Researcher: This site mixes exposed hydrophobic side chains with acidic and basic ones, so an antibody must cover greasy patches without burying unpaired charges. The target is a DUF732 domain-containing protein from Pseudomonadota.

Target sequence: MTLLRTSLLSTALLSAALSLSAHADSDAFKKLNYDDSRTALVLVELGGQCNVNAREQDDSWIQAALATNKGPISAATQALREDKPDKYMDALKHLQCPAQ

Starting Fv: VH: EVQLVESGGGLVQPGGSLRLSCAASGYTFTDAYMNWVRQAPGKGLEWVGMIDPADGTTRYNQKFKDRFTISVDKSKNTLYLQMNSLRAEDTAVYYCARIDLYGPITGFDYWGQGTLVTVSS VL: DIQMTQSPSSLSASVGDRVTITCRASKTIYWFLAWYQQKPGKAPKLLIYSADSLQSGVPSRFSGSGSGTDFTLTISSLQPEDFATYYCQQDLVLSLTFGQGTKVEIK

A model of the two together, with the target as the first chain:
């Protein structure tokens, strides 16, 4: 149930990010629902690994990041819910920078 | 309008058991994580645990994990807290509170009025 | 486990004063912080979510700021009805934790 909800809300996160555009307004990431806000956090972590600011990326980057990293994003958000920092860090290690 | 109403508090002897209820209305019960939060007299807020009513998944403050059990009855939109082996330090007001999963508010946006549990001889 | 430490534990201030309450997390919680107000004999009430987003119906004299580990609740012009205890709370992980509270007394 929770993973199914996350899958449905990941589609909503992409739509919300596209609507608000990828710019430095951190308020856009703070107005997402419970699961999408944690997905947005994982996107911020991915951006740091790729030397980009995820909040400032365009829709194509965000879409590619979500598509490339579906498994690791799901694992990271679940690790946050479970308060398992070792699993969270392990999931982050499996993130891949999207092809540009 | 969202409403949460706790009941089942009262006086109980040490070592005893008590079940609290939280009747929820005004929203789709499975669209929120349901939580118990307690407050001992003159003390701060302490999270007890939560349940996802959709699939029954629970999380507990480790302090209570062995003595307290959180459950739901989805047909009655009711959250429960079963407390066993009660001690004097369990004396507190017990609140239920929700985390809405689909709106933009991620904190405890609605709380019940609380129900008092007193553990003494 | 994420420890939340509030400062000060209590304060007294006059009507019209600017009041600042701080909250520190033991590790980064990014923006996943809420502030609650609790008046005696009442349930807590959500004031601020996501560090700086004002809940509906909360007066604009309340504001939140900060990210990472250091957060601030500000009351720009204290009113008599603001006598209460204030709690911060992290909601990054589902081992939810509160600060110990800050009691605000009106002189």
């Amino acid at each position: 149930m929770t993973l199914l909800r996350t899958s449905l809300l990941s589609t909503a996160l992409l739509s919300a990010a596209l609507s608000l555009s990828a710019h430095a307004d951190s308020d856009a990431f703070k107005k997402l629902n419970y699961d999408d806000s944690r997905t947005a956090l994982v996107l911020v972590e991915l951006g740091g690994q790729c030397n980009v600011n995820a909040r400032e990326q365009d829709d194509s980057w965000i879409q590619a990041a979500l598509a490339t990293n579906k498994g690791p994003i799901s694992a990271a958000t679940q690790a946050l819910r479970e308060d398992k920092p070792d699993k969270y860090m392990d999931a982050l290690k499996h993130l891949q920078c999207p092809a540009q | 309008e969202v409403q949460l109403v706790e009941s089942g508090g009262g006086l109980v002897q040490p070592g005893g058991s008590l079940r609290l209820s939280c009747a929820a209305s005004g929203y789709t019960f499975t669209d929120a994580y349901m939580n118990w939060v307690r407050q001992a007299p003159g003390k701060g807020l302490e999270w007890v645990g939560m349940i996802d009513p959709a699939d029954g998944t629970t999380r507990y403050n480790q302090k209570f994990k062995d003595r307290f059990t959180i459950s739901v009855d989805k047909s009655k939109n009711t959250l429960y807290l079963q407390m066993n082996s009660l001690r004097a330090e369990d004396t507190a007001v017990y609140y239920c509170a929700r985390i809405d999963l689909y709106g933009p508010i991620t904190g405890f946006d609605y709380w019940g009025q609380g129900t008092l549990v007193t553990v003494s001889s | 486990d994420i420890q939340m430490t509030q400062s000060p534990s209590s304060l007294s201030a006059s009507v019209g004063d600017r009041v600042t309450i701080t909250c520190r997390a033991s590790k980064t919680i990014y923006w996943f912080l809420a502030w609650y107000q609790q008046k005696p004999g009442k349930a807590p009430k959500l004031l601020i979510y996501s560090a700086d987003s004002l809940q509906s119906g909360v007066p604009s004299r309340f504001s939140g700021s900060g990210s990472g580990t250091d957060f601030t609740l500000t009351i720009s012009s204290l009113q008599p009805e603001d006598f209460a205890t204030y709690y911060c709370q992290q909601d990054l992980v589902l081992s939810l934790t509160f600060g110990q509270g800050t009691k605000v007394e009106i002189k």

Modeller: Every binding effect and structure here comes from computation, not experiment. Numbering is sequential along each chain. Binder residues are labelled heavy or light, and all others belong to the target. Each step is compared with the parent, the best design so far.

Researcher: Does light D52G + light L92I reduce binding?

Modeller: Yes, predicted binding falls sharply. In the parent, light D52 forms a salt bridge with K30 despite lying near acidic D27, and light L92 rests on L80. The variant has no reliable pose, and neither substitution can be singled out.

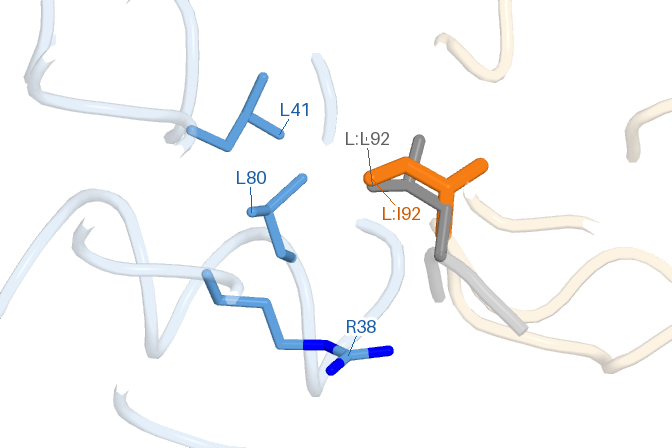
Light L92I overlaid on the parent's pose near target R38, L41 and L80, with the old side chain gray, the new orange and target residues blue. These views use one predicted model apiece and draw its polar contacts as dashes; the text follows the consensus of the predictions, so the two can differ.

Researcher: Would light D52W alone hurt the binder's grip?

Modeller: Yes, it is expected to weaken binding greatly. No dependable pose emerges. Both replacements at this CDR-L2 position remove the charge that pairs with K30, suggesting that the bridge outweighs any repulsion from D27.

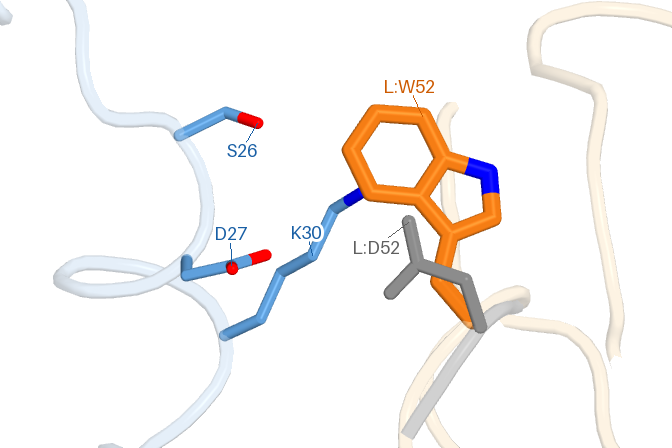
Light D52W overlaid on the parent's pose near target S26, D27 and K30.

Researcher: Say we engineer in heavy Y33F. Gain, loss or no real change?

Modeller: A predicted gain, making this the parent. The CDR-H1 ring still lies against Y34 without its hydroxyl, and heavy L101 gains a backbone hydrogen bond to Y34. The less polar ring may let the loops settle better there.

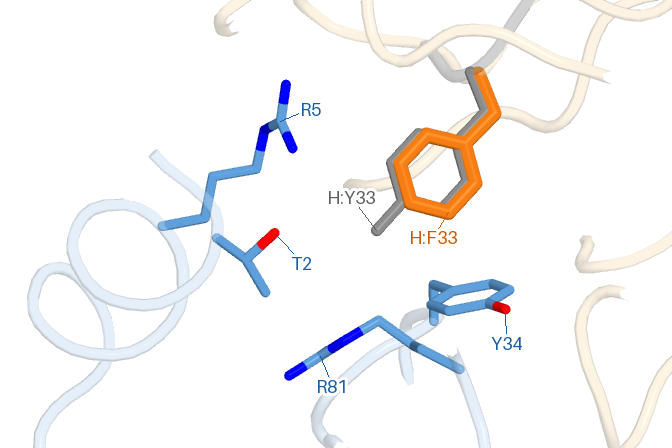
Heavy Y33F with target T2, R5, Y34 and R81.

Researcher: What is the expected outcome of heavy L101F + heavy G103A + light Y49K?

Modeller: Probably much weaker binding. In the parent's CDR-H3, heavy L101 contacts R5 and Y34 while heavy G103 skims L32 through Y34. Framework light Y49 grazes K30 and K31. Crowding or repulsion between lysines could contribute, but the variant's placement is uncertain.

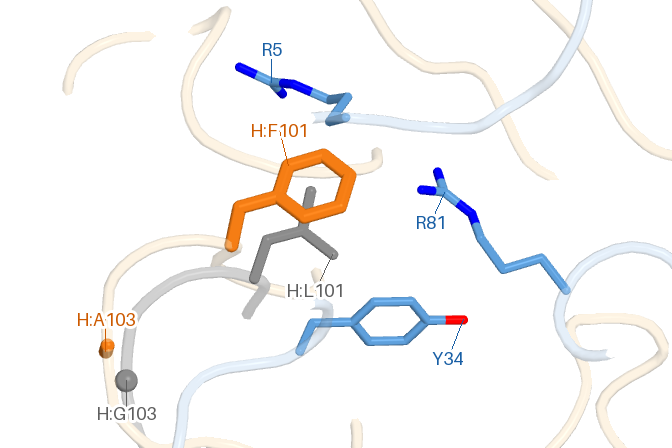
Heavy L101F + heavy G103A with target R5, Y34 and R81.

Researcher: Does heavy L101V + heavy G103S + light S95G reduce binding?

Modeller: Yes, severely in the prediction. The shorter valine keeps the backbone bond to Y34 but stops packing against it, and heavy S103 remains peripheral. Glycine in CDR-L3 removes the hydrogen bond to D83, and heavy D55 leaves M1. These losses may add up.

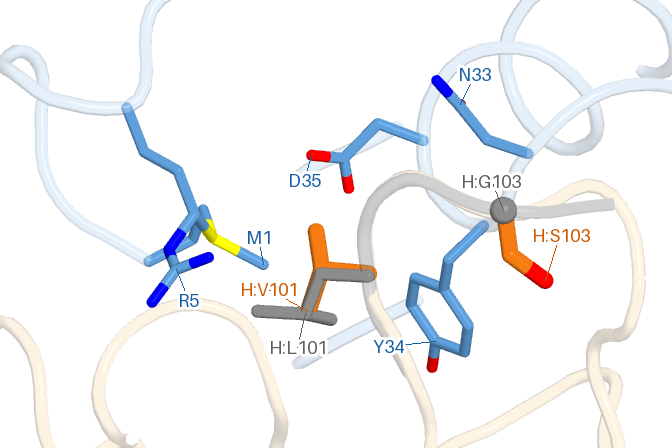
Heavy L101V + heavy G103S with target R5, N33 and Y34.

Researcher: Would heavy F33M + heavy T106F + light V93N hurt the grip?

Modeller: Yes, modelled binding is far weaker. The substitutions remove a ring from Y34, add bulk beside L32 and S37, and put a polar amide where valine meets L80 and D83. Without a trustworthy pose, the cause stays open.

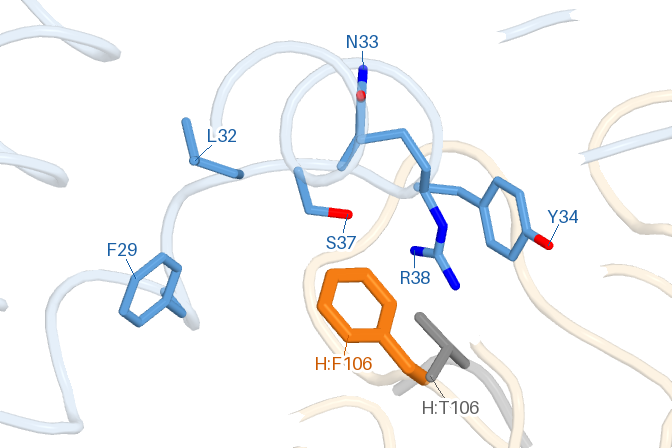
Heavy T106F with target L32, Y34, S37 and R38.

Researcher: Say we introduce heavy Y102R + light D91T. Gain or loss?

Modeller: No real change is predicted, so the parent stays. Heavy Y102 lies against R5, whereas arginine only brushes N33. Light T91 preserves the hydrogen bond to R38, plausibly because that bond uses the binder's backbone.

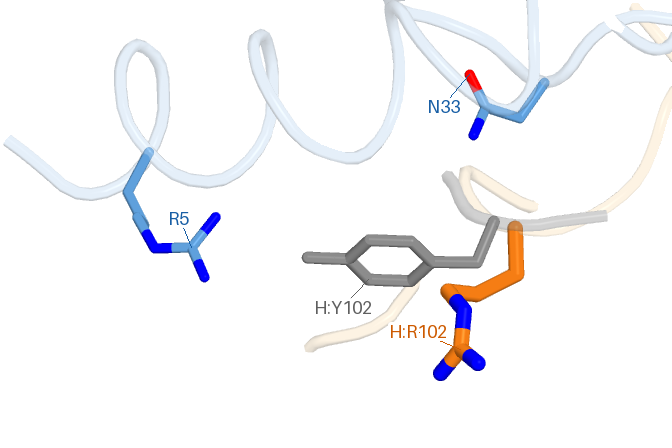
Heavy Y102R with target R5 and N33.

Researcher: What should we expect from heavy D55L + heavy Y102K + light D91Q?

Modeller: Probably greatly diminished binding. Light Q91 keeps the backbone bond to R38, but the pose shifts. Heavy L55 loses M1, heavy K102, D52 and L101 all lose R5, and light W31 leaves V44. The damage seems distributed, with no single substitution clearly responsible.

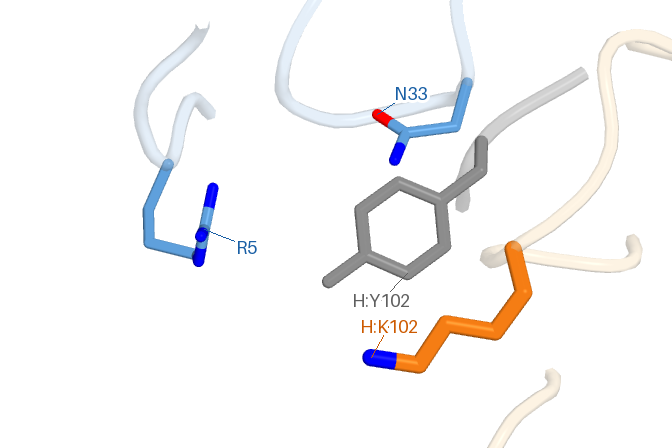
Heavy Y102K with target R5 and N33.

Researcher: Does light L94Y reduce binding?

Modeller: No, computed binding holds, and the parent is retained. Leucine in CDR-L3 leans on R81, while tyrosine adds hydrogen bonds to it and reaches E82. Heavy R59 trades its hydrogen bond and packing with E82 for a salt bridge, light K27 pairs with D83, and heavy D55 loses M1. Gains and losses may cancel.

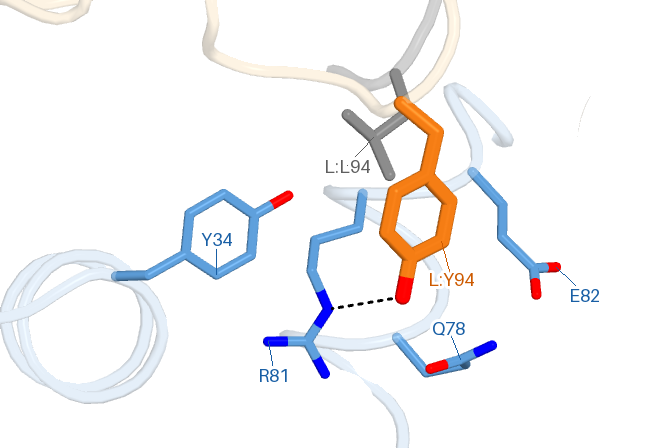
Light L94Y with target Y34, Q78, R81 and E82.

Researcher: Would heavy D52N + light F32Y hurt the grip?

Modeller: Yes, a large loss is predicted. Asparagine removes the CDR-H2 charge paired with R5, and tyrosine adds a hydroxyl to the CDR-L1 ring nestled against S37, R38 and L41. Either could be costly, but the variant cannot be placed with confidence.

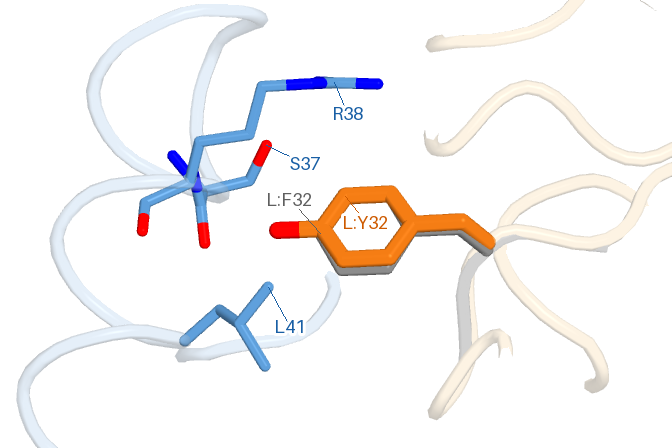
Light F32Y overlaid on the parent's pose near target S37, R38 and L41.

Researcher: Say we make heavy T106V + light Y30R + light S50W. Which way does binding go?

Modeller: Toward a large predicted loss. The binder adopts a different pose. Light R30 meets D36 and T39, abandoning tyrosine's L41 and E45. Light W50 meets K70, G71 and S74 instead of K30, and heavy V106 makes no lasting contact. The new partners apparently cannot replace the old.

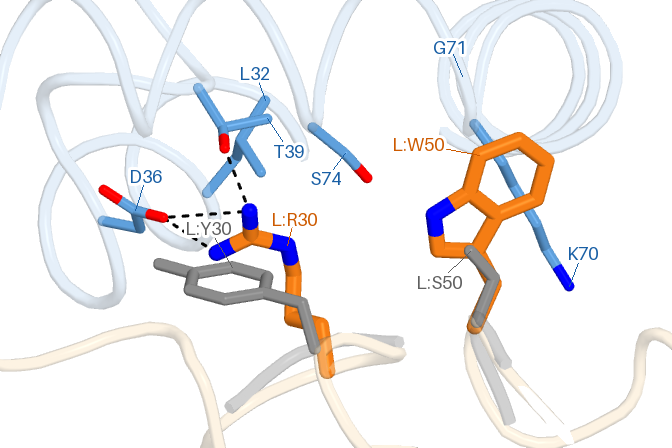
Light Y30R + light S50W, with the parent overlaid on the new pose, near target D36, T39, K70, G71 and S74.

Researcher: What is the expected outcome of heavy A54S + heavy Y102D + light S53Q?

Modeller: Probably improved binding, and all three carry forward. Light S53 hardly reaches the target, whereas the longer glutamine hydrogen-bonds to D27 and lies along K30. Heavy S54 grazes T2 instead of R5, and heavy D102 gives up R5 to skim N33. Heavy D55 loses M1, and light L92 loses its backbone bond to R38. Glutamine is a plausible contributor, though its effect is not isolated.

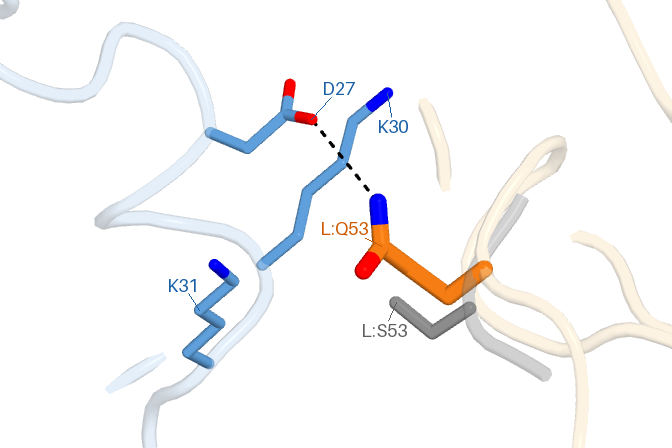
Light S53Q with target D27, K30 and K31.

Researcher: Does heavy L101A + light L94I reduce binding?

Modeller: Yes, predicted binding drops steeply. Alanine touches R5 but loses leucine's packing and backbone bond with Y34. Isoleucine keeps R81 and adds L3. Some contacts form elsewhere, but light-chain contacts to Y88, L80 and D83 break. As with valine, shortening heavy L101 may leave Y34 poorly covered.

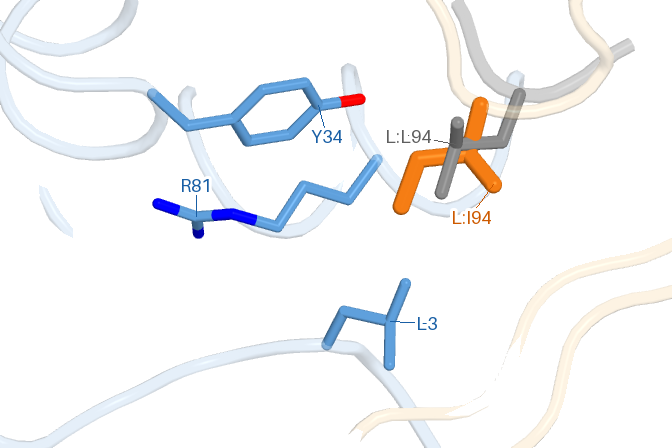
Light L94I with target L3, Y34 and R81.

Researcher: Would heavy D31N hurt the grip?

Modeller: No, binding is expected to hold steady, and the parent stays. Neither side chain at this CDR-H1 position consistently reaches the target. Heavy R59 gains a hydrogen bond to the backbone of R81 without evident benefit.

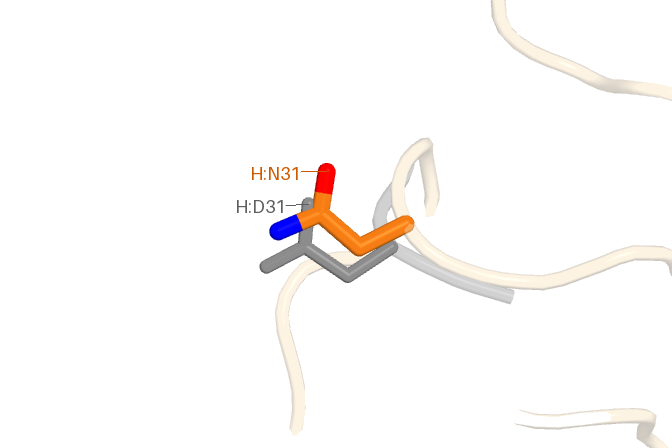
Heavy D31N, with no target residue close enough to draw.

Researcher: Say we engineer heavy F33W + heavy D55T + light Y30F. Gain or loss?

Modeller: A large computed loss. Tryptophan enlarges the ring against Y34, threonine replaces an aspartate bonded to T2, and phenylalanine lacks the hydroxyl for bonding to E45 and Y88. No convincing pose is available to distinguish these possible causes.

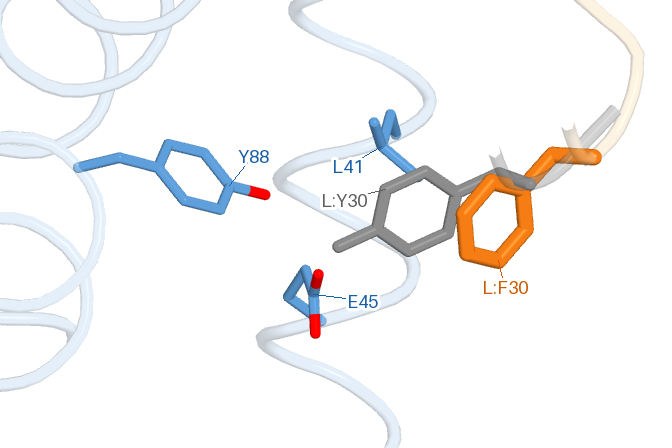
Light Y30F with target L41, E45 and Y88.

Researcher: What should we expect from light L96I?

Modeller: Probably diminished binding. Neither isomer makes a steady target contact, but neighbouring light S95 stops packing against D83. Branching closer to the backbone may subtly reshape CDR-L3.

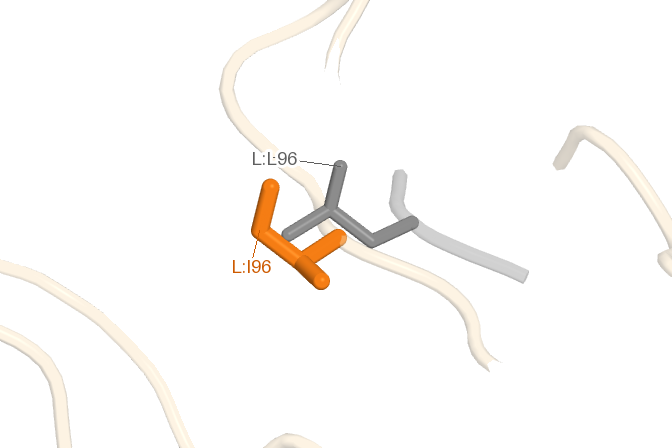
Light L96I, with no target residue close enough to draw.

Researcher: Does heavy F33L + heavy S54A + light Q53S reduce binding?

Modeller: Yes, modelled binding weakens. Leucine scarcely reaches Y34, alanine grazes R5 instead of T2, and serine loses glutamine's hold on D27 and K30. Light L92 regains its backbone bond to R38, apparently without making up for the lost reach.

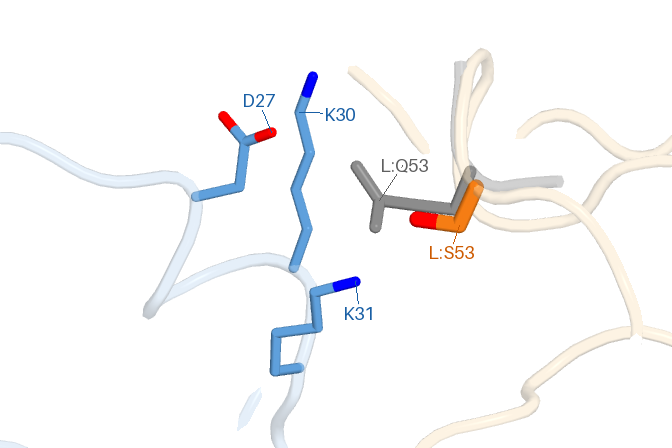
Light Q53S with target D27, K30 and K31.

Researcher: Would heavy I105D + heavy G107P hurt the grip?

Modeller: No, it is predicted to improve it, and both are kept. Where isoleucine makes no lasting contact, heavy D105 forms a salt bridge with R38, packs against Y34 and bonds backbone to backbone with L32. Heavy P107, like the glycine, stays off the target but may stiffen CDR-H3, so the credit could be shared. Heavy R59, light S50 and light Q53 gain contacts, while heavy L101 and light Y30 lose hydrogen bonds to Y34 and Y88, respectively.

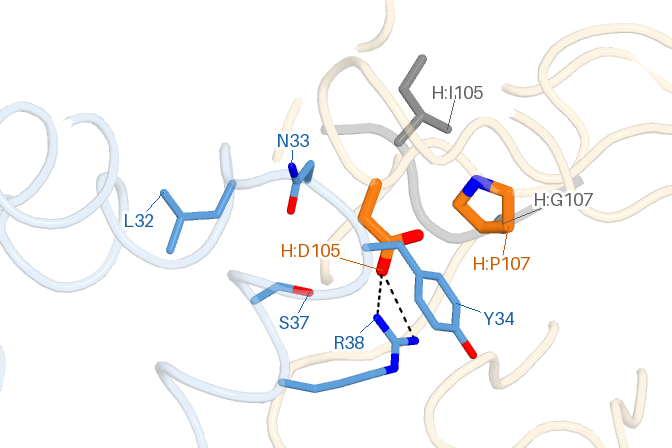
Heavy I105D + heavy G107P with target L32, Y34 and R38.

Researcher: Which design comes out best?

Modeller: The one carrying heavy Y33F + A54S + Y102D + I105D + G107P and light S53Q. Its modelled interface is confident, and it is predicted to bind far better than the start.

Final Fv: VH: EVQLVESGGGLVQPGGSLRLSCAASGYTFTDAFMNWVRQAPGKGLEWVGMIDPSDGTTRYNQKFKDRFTISVDKSKNTLYLQMNSLRAEDTAVYYCARIDLDGPDTPFDYWGQGTLVTVSS VL: DIQMTQSPSSLSASVGDRVTITCRASKTIYWFLAWYQQKPGKAPKLLIYSADQLQSGVPSRFSGSGSGTDFTLTISSLQPEDFATYYCQQDLVLSLTFGQGTKVEIK

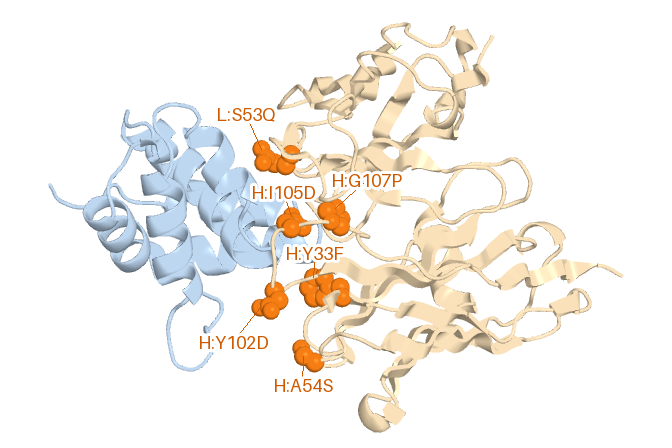
The final complex, with the target pale blue, the binder pale orange and side chains differing from the start as orange spheres.

Researcher: What does this target want from a binder?

Modeller: The predictions favor hydrophobic cover for Y34 from heavy F33, I99 and L101 and light L94, and aromatic cover for L41 from light Y30, W31 and F32. Aliphatic light L92 and V93 cover L80.

They also favor partners for the surrounding charges: acidic heavy D105 and light D91 for R38, acidic light D52 with polar light S50 and Q53 for K30, and the hydroxyls of light Y30 and light S95 for E45 and D83, respectively. Heavy R59 reaches the backbone of R81 and E82.

Heavy positions 31 and 102 and light positions 91 and 94 tolerate some change. The predictions argue against removing the charge at light D52 or putting isoleucine at light 96. They also disfavor resizing heavy F33 or heavy L101, although that evidence comes only from combined substitutions.